Engineer: What is the target?

Analyst: Alba, a DNA/RNA-binding protein from archaea of the TACK group. The site spans two helices and an adjoining loop.

Engineer: The target sequence is: MTEEKQEKEAAPKEEEKPQPKTPSPSENIVLIGKKPVMNYVVACLTFFNSGAKKVIVKARGRAISRAVDTVELLRRAFVKDVQLQNITIGTEEVTRAEGQKANVSSIEIALVKP

The starting nanobody is: QVQLQESGGGLVQAGGSLRLSCAASGSTVSKNVMTWYRQAPGKQREWVATMLPNGKTYYASSVEGRFTLSRDNAKNTVYLQMNSLKPEDTAVYYCNLNRGGDQYWGQGTQVTVSS

In silico complex, binder last:
């Protein structure tokens, strides 16, 4: 982590800021896949134990149920004071094998520690 | 007040075994989430294994099949049996007790696996 301060106001990136294709280590994002729920709970815990105040849990399609399971297990057993700041649902276009495109449902769950 | 004491670390050759112990006082291991973490020099602390109060266990993929969690409720102690040890298992191993979000840490025990 750099010593660069962000309090100089969240100066937005340039007008054409591309969305990162993969999360960087400085973004506290847990992408839910096919691993057991506990793997994702640990990922959230690792961010919080490193001092993060906010963690974003993201999932698409069939992983959405696992994302909710992850957040609920984290809250019930590990960090009982974590708060759901917001939940965003949407649709994402994904590219399948051989370049086929499909729309899938998505969820983003923002978790904050008080 | 909750205190955790790890023991059982040491020097072992690759392929060998060690059993780590984490004895707790001030809180009951069977009513809390018990976790082992490890930290190698120059690396971030990494998760190894977790036992929930109901006894269900989870393992990091790097140790699954080689490490086994257990507990002895009468001694208020959790154990980490480490088999088929590899040099990359070398680290300080820390026990963690999580009581509803309050986390307690032991001092760590050194495990060194020589090739």
């Amino acid at each position: 982590m750099t010593e660069e301060k962000q309090e100089k106001e969240a100066a937005p990136k340039e007008e054409e800021k591309p969305q990162p294709k993969t999360p960087s280590p400085s973004e506290n994002i847990v992408l839910i896949g096919k691993k057991p729920v506990m793997n994702y709970v640990v990922a959230c815990l690792t961010f919080f134990n490193s001092g993060a105040k906010k963690v974003i849990v993201k999932a698409r399609g069939r992983a959405i149920s696992r994302a909710v399971d992850t957040v609920e297990l984290l809250r019930r057993a590990f960090v009982k004071d974590v708060q759901l700041q917001n939940i965003t649902i949407g649709t994402e276009e994904v590219t399948r094998a051989e370049g086929q495109k499909a729309n899938v449902s998505s969820i983003e769950i923002a978790l904050v520690k008080p | 007040q909750v205190q955790l004491q790890e023991s059982g670390g040491g020097l072992v050759q690759a392929g060998g075994s060690l059993r780590l112990s984490c004895a707790a006082s001030g809180s009951t291991v069977s009513k809390n989430v018990m976790t082992w973490y490890r930290q190698a020099p120059g690396k971030q602390r990494e998760w190894v294994a977790t036992m929930l109060p109901n006894g269900k266990t989870y393992y990091a993929s790097s140790v699954e099949g080689r490490f086994t969690l257990s507990r002895d409720n009468a001694k208020n102690t959790v154990y980490l049996q480490m088999n088929s040890l590899k040099p990359e298992d070398t680290a300080v191993y820390y026990c963690n007790l999580n009581r509803g979000g309050d986390q307690y840490w032991g001092q760590g025990t050194q495990v060194t696996v020589s090739s």

How should I read the comparisons?

Analyst: All structures and binding effects are computed, and none is measured. Numbering is sequential along each chain, with no antibody scheme. Substituted residues are always the binder's, and the partners they touch are the target's. Each mutant is built on and compared with the current lead, initially the starting nanobody.

Engineer: Val33 in CDR1 rests against Ala77 and Phe78, Tyr58 in CDR2 against Met38, and Gly100 in CDR3 grazes Phe78 and Lys80. What is your verdict on Val33 to Ile, Tyr58 to Asp and Gly100 to Asn together?

Analyst: Unfavourable; predicted binding goes down. No reliable placement emerges. Trading an aromatic ring for a charge beside greasy Met38 may hurt, but the three effects cannot be separated.

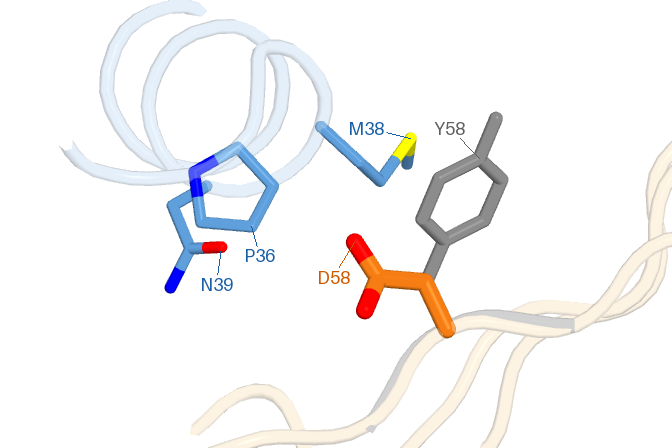
Tyr58 to Asp overlaid on the lead's pose near Pro36, Met38 and Asn39, with the old side chain gray, the new one orange and target residues blue. These views use one predicted model apiece and draw its polar contacts as dashes; some don't hold up in repeat predictions, and the text doesn't count them.

Engineer: Leu52 in CDR2 leans on Phe78. Does Leu52 to Ile leave binding intact?

Analyst: No, it is predicted to impair binding, and the docking becomes uncertain. Isoleucine is equally hydrophobic but branches nearer the backbone, so shape probably matters here.

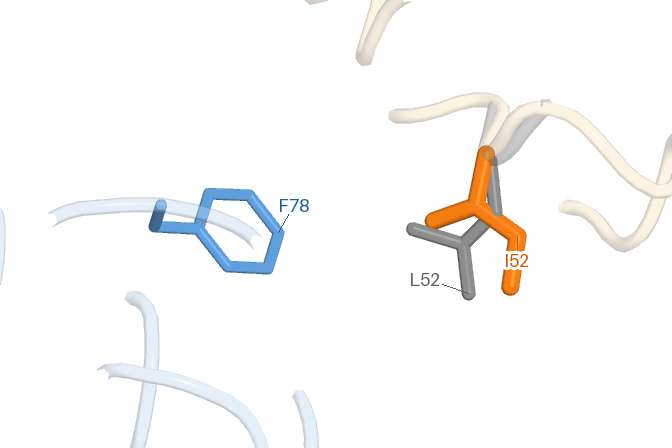
Leu52 to Ile beside Phe78, overlaid on the lead's pose.

Engineer: Gln103 in CDR3 hydrogen-bonds to Asn49. Is Gln103 to Trp worth it, paired with Leu52 to Ile at the Phe78 contact?

Analyst: Probably not; binding is predicted to fall, with no dependable geometry. Ile52 already loses alone, so this says little about tryptophan.

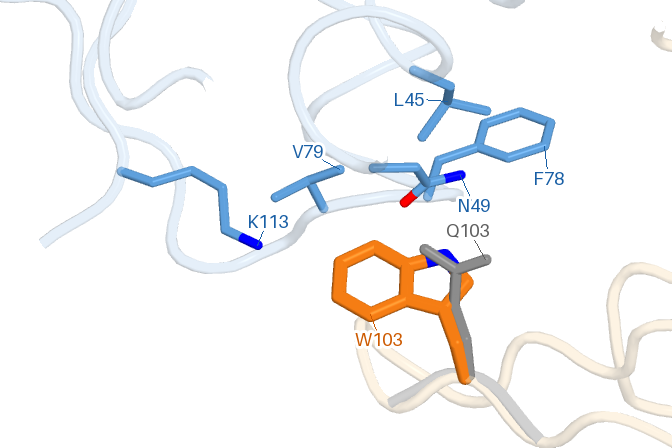
Gln103 to Trp overlaid near Leu45, Asn49 and Phe78.

Engineer: Does Leu52 to Tyr, again facing Phe78, bring stronger binding than the current lead?

Analyst: No, modelled binding weakens and the arrangement is unresolved. A longer, rigid ring may not fit where leucine does.

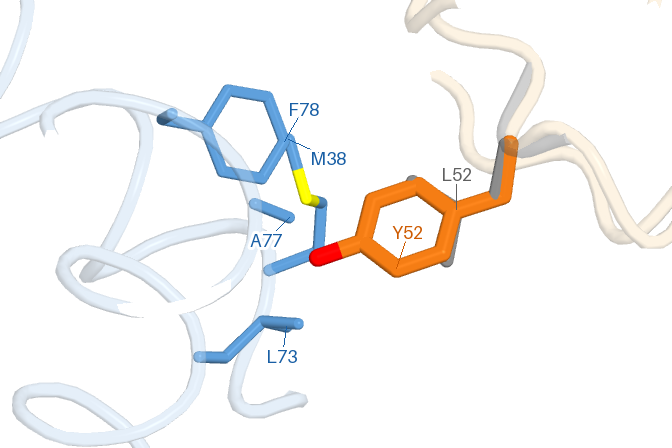
Leu52 to Tyr overlaid near Met38, Ala77 and Phe78.

Engineer: Thr50 in CDR2 touches Met38 and Phe78. Asn98 in CDR3 touches Phe78 and hydrogen-bonds to its backbone. Does Thr50 to Gly with Asn98 to Asp gain or lose affinity?

Analyst: It loses predicted affinity, and no trustworthy complex forms. Glycine removes a packing side chain, while aspartate cannot donate a hydrogen bond as asparagine does. Either could be responsible.

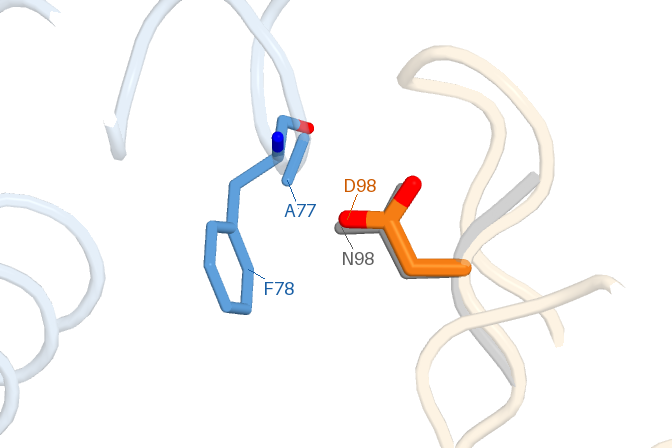
Asn98 to Asp overlaid beside Ala77 and Phe78.

Engineer: How would you judge Gly100 to Asp alone, where glycine only brushes Phe78 and Lys80?

Analyst: Unfavourable; computed binding goes down. A salt bridge to Lys80 might seem plausible, but the placement is too uncertain to support one or explain the loss.

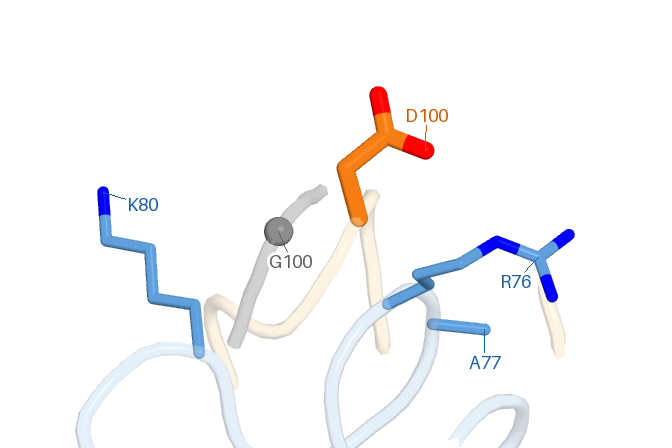
Gly100 to Asp near Arg76, Ala77 and Lys80.

Engineer: Does binding survive Tyr58 to Phe at Met38, Gly100 to Glu near Lys80, and Gln103 to Ser at Asn49?

Analyst: It is predicted to suffer, without a clear binding mode. Serine may be too short to reach Asn49, though none of the three is isolated.

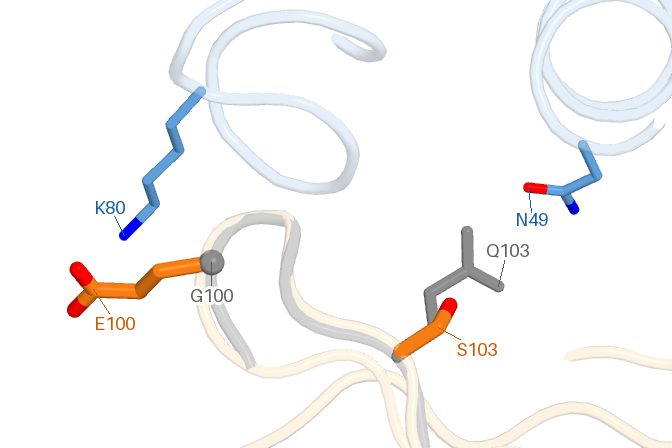
Gly100 to Glu and Gln103 to Ser overlaid near Lys80 and Asn49.

Engineer: Leu52 and, faintly, Gly100 both meet Phe78. Is Leu52 to Ile with Gly100 to Phe worthwhile?

Analyst: Probably not; a fall in binding is expected, and the docking stays ambiguous. The added ring does not rescue Ile52.

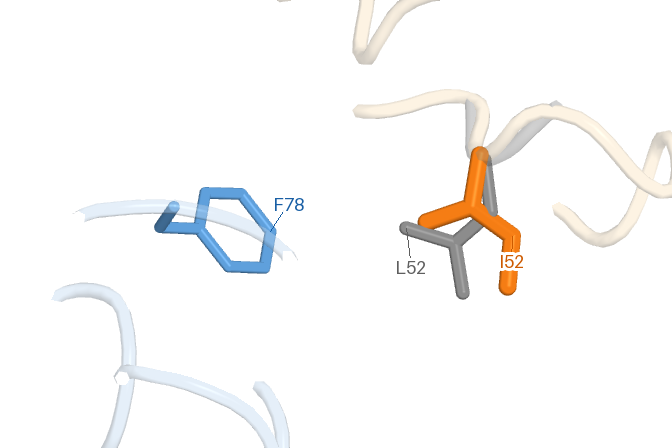
Leu52 to Ile overlaid next to Phe78.

Engineer: Do Gly100 to Arg, near Lys80, and Gln103 to Ile, replacing the Asn49 hydrogen bond, strengthen binding?

Analyst: No, it weakens in the prediction, with no settled orientation. Arginine may repel Lys80, and isoleucine's side chain cannot hydrogen-bond, but both explanations are guesses.

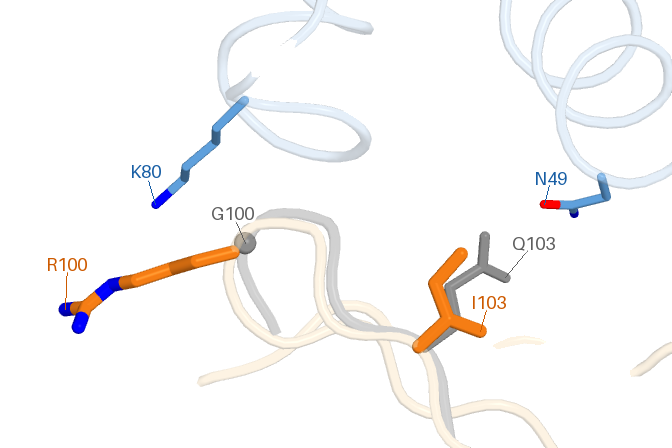
Gly100 to Arg and Gln103 to Ile overlaid near Lys80 and Asn49.

Engineer: Pro53 in CDR2 has no lasting contact with the target. Does Pro53 to Ser gain or lose affinity?

Analyst: It gains predicted affinity and becomes the current lead. Ser53 also stays clear of the target, but the binder moves. Its framework Trp47 picks up Asn39, Leu52 reaches Ala77, and Gln103 lies against Asn49, while Asn98 loses its bond to the Phe78 backbone. Removing proline's constraint may let CDR2 settle differently.

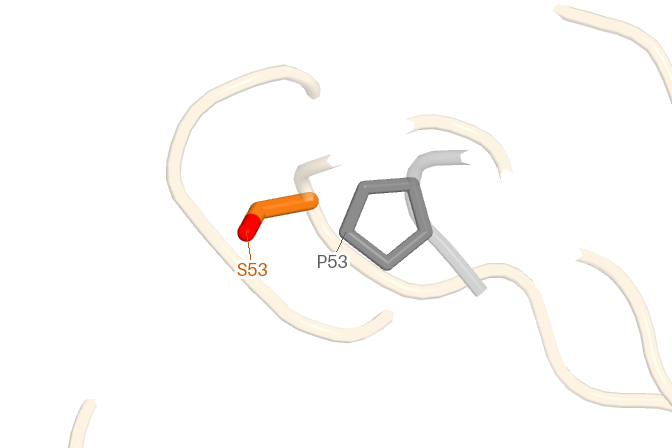
Pro53 to Ser, with no target residue close enough to draw.

Engineer: What is your verdict on Thr50 to Val, against Met38 and Phe78?

Analyst: Very unfavourable; predicted binding drops sharply, and no credible placement remains. Valine swaps a hydroxyl for a methyl at nearly the same size, and the contacts do not explain so large a loss.

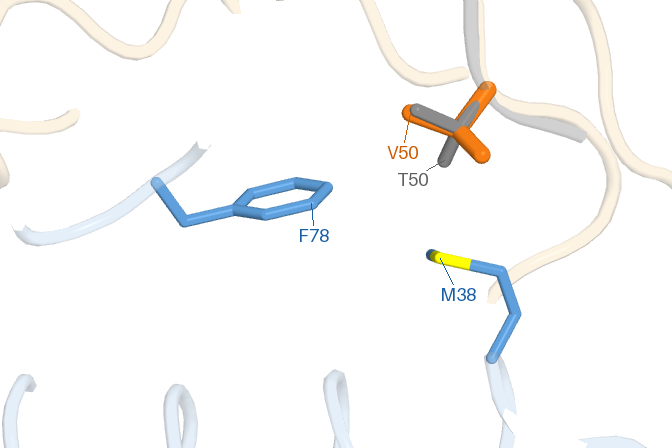
Thr50 to Val overlaid beside Met38 and Phe78.

Engineer: In CDR3, Gly100 skims Phe78, Asp102 has no stable partner, and Gln103 rests on Asn49. Do Gly100 to Asn, Asp102 to Arg and Gln103 to Trp leave binding intact?

Analyst: Yes, and they greatly improve it in the prediction, making this the current lead. Asn100 hydrogen-bonds to the Lys80 backbone, while Arg102 just grazes Asn49. Trp103 covers Leu45, Thr46 and Asn49, and its backbone bonds to Asn49. As the binder resettles, Asn98 regains its Phe78 bond and the backbone of Gly101 also bonds to Asn49.

The broad indole probably buries more helix surface while the polar bonds anchor the loop. No single substitution earns the credit, and both Asn100 and Trp103 appeared earlier in losing combinations.

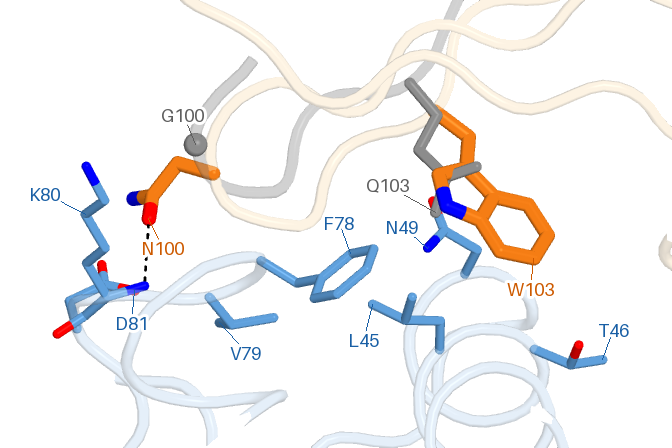
Gln103 to Trp and Gly100 to Asn near Leu45, Thr46, Asn49 and Lys80.

Engineer: Tyr58 now touches Met38 and Leu73, Asn98 bonds to Phe78, and Gly101 uses its backbone to bond with Asn49 and Phe78. Are Tyr58 to Arg, Asn98 to Ile and Gly101 to Asn worth making?

Analyst: Probably not; a steep fall in binding is predicted, with no reliable docking. Isoleucine lacks the bonding amide, a side chain at 101 may crowd the backbone contacts, and arginine brings charge to a greasy patch.

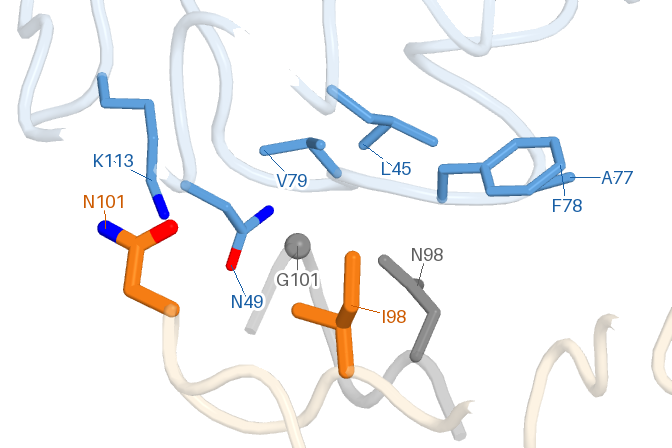
Gly101 to Asn and Asn98 to Ile overlaid near Asn49, Ala77 and Phe78.

Engineer: Leu52 sits against Ala77 and Phe78, and Arg102 brushes Asn49. Does Leu52 to Tyr with Arg102 to Gln bind more strongly?

Analyst: No, modelled binding is far weaker and the geometry unclear. Tyr52 also lost alone, making it the likelier cause, though Gln102 may contribute.

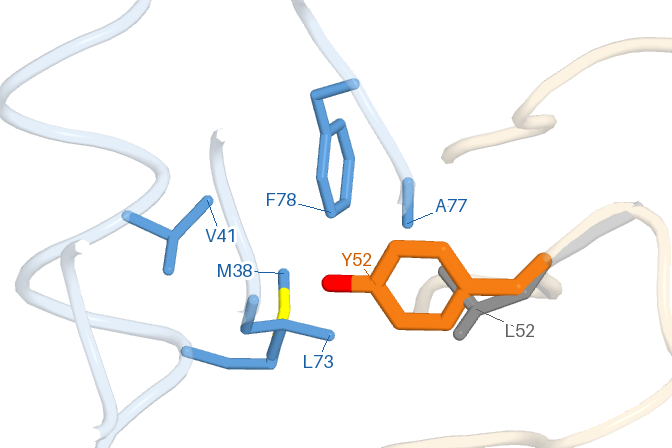
Leu52 to Tyr overlaid near Met38, Leu73, Ala77 and Phe78.

Engineer: Take Tyr58 to Arg at Met38 and Leu73, Asn98 to Arg at Phe78, and Gly101 to Leu between Asn49 and Phe78. Gain or loss?

Analyst: A large loss of predicted affinity, with no convincing complex. The same three positions change as two mutants ago, suggesting that at least one needs its present residue.

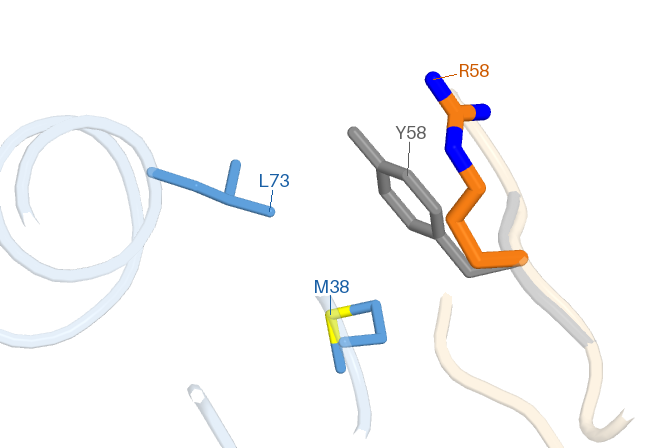
Tyr58 to Arg overlaid beside Met38 and Leu73.

Engineer: How do you rate Leu52 to Ala at Ala77 and Phe78, Tyr58 to Trp at Met38 and Leu73, and Arg102 to Gly at the edge of Asn49?

Analyst: Unfavourable; expected binding goes down. The nanobody docks another way, with Trp58 against Leu45 and Phe78 and hydrogen-bonded to the Ala77 backbone. Ala52 only skims Asn49, and Gly102 has no regular partner. The new contacts apparently fail to repay the loss of the old arrangement.

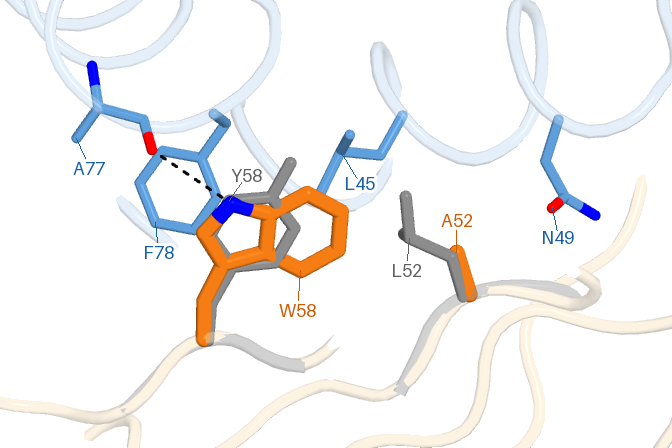
Tyr58 to Trp and Leu52 to Ala near Leu45, Asn49, Ala77 and Phe78, with the old binder laid onto the new pose.

Engineer: Does Tyr58 to Phe alone, at Met38 and Leu73, preserve binding?

Analyst: No, it impairs predicted binding. The nanobody takes a different orientation, with Phe58 against Phe78. Only a hydroxyl is removed, so that group may help favour the lead's orientation, although no hydrogen bond to the target accounts for it.

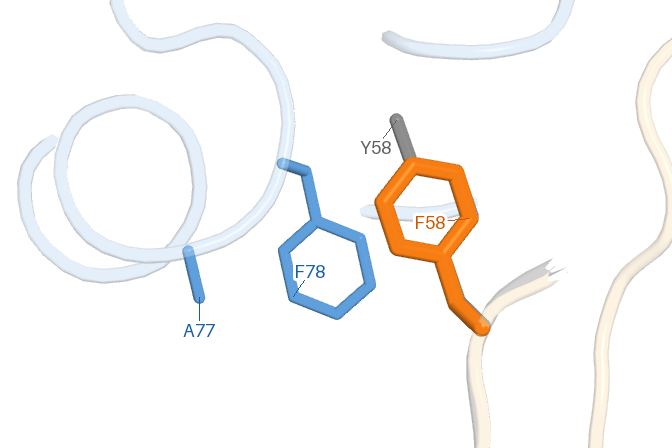
Tyr58 to Phe near Ala77 and Phe78, with the old binder laid onto the new pose.

Engineer: Val33 touches Phe78, and Thr50 touches Met38 and Phe78. Is Val33 to Pro with Thr50 to Ile worth it?

Analyst: Probably, yes. A gain in binding is predicted, so this becomes the current lead. The binder adjusts, with Pro33 still on Phe78, Ile50 touching only Met38, and Tyr58 leaving Leu73. Proline may stiffen CDR1, and isoleucine may fit Met38 better. Since Val50 fared so badly, hydrophobicity alone is no explanation, and the pair shares the credit.

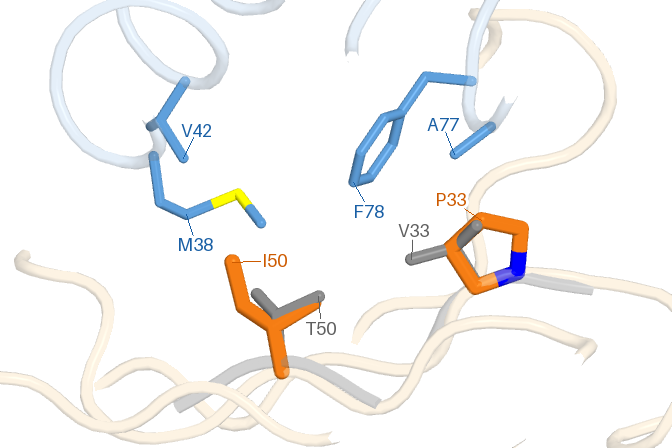
Thr50 to Ile and Val33 to Pro near Met38, Val42, Ala77 and Phe78.

Engineer: Which design is best overall?

Analyst: That last mutant, whose interface is confidently modelled and whose predicted binding is far better than the start's. It carries Pro33, Ile50, Ser53, Asn100, Arg102 and Trp103.

Its sequence is: QVQLQESGGGLVQAGGSLRLSCAASGSTVSKNPMTWYRQAPGKQREWVAIMLSNGKTYYASSVEGRFTLSRDNAKNTVYLQMNSLKPEDTAVYYCNLNRNGRWYWGQGTQVTVSS

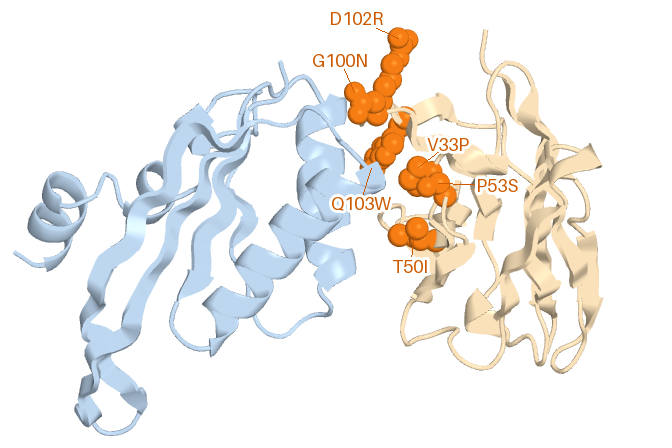
The final complex, with the target pale blue, the binder pale orange and the side chains that differ from the start as orange spheres.

Engineer: So what does this target want from a binder?

Analyst: The predictions favour closely fitted, largely nonpolar cover for its helices. The binder's Pro33 and Leu52 meet the target's Phe78, its Trp47, Ile50 and Tyr58 gather around Met38, and its framework Tyr37 and Trp47 cover Val42. A broad aromatic at binder position 103 spans Leu45, Thr46 and Asn49.

They also favour neutral hydrogen-bonding groups in CDR3. The binder's Asn98 bonds to the Phe78 backbone, Gly101 to Asn49 and Phe78, and Asn100 to the target's Lys80, Asp81 and Lys113. Away from the contacts, serine is preferred to proline at binder position 53.

The predictions argue against replacing the binder's Leu52 or Tyr58, even conservatively, and against Val50 or Asp100. Other charges at 100 and replacements of Asn98 or Gly101 also look risky, though they appear only in combinations.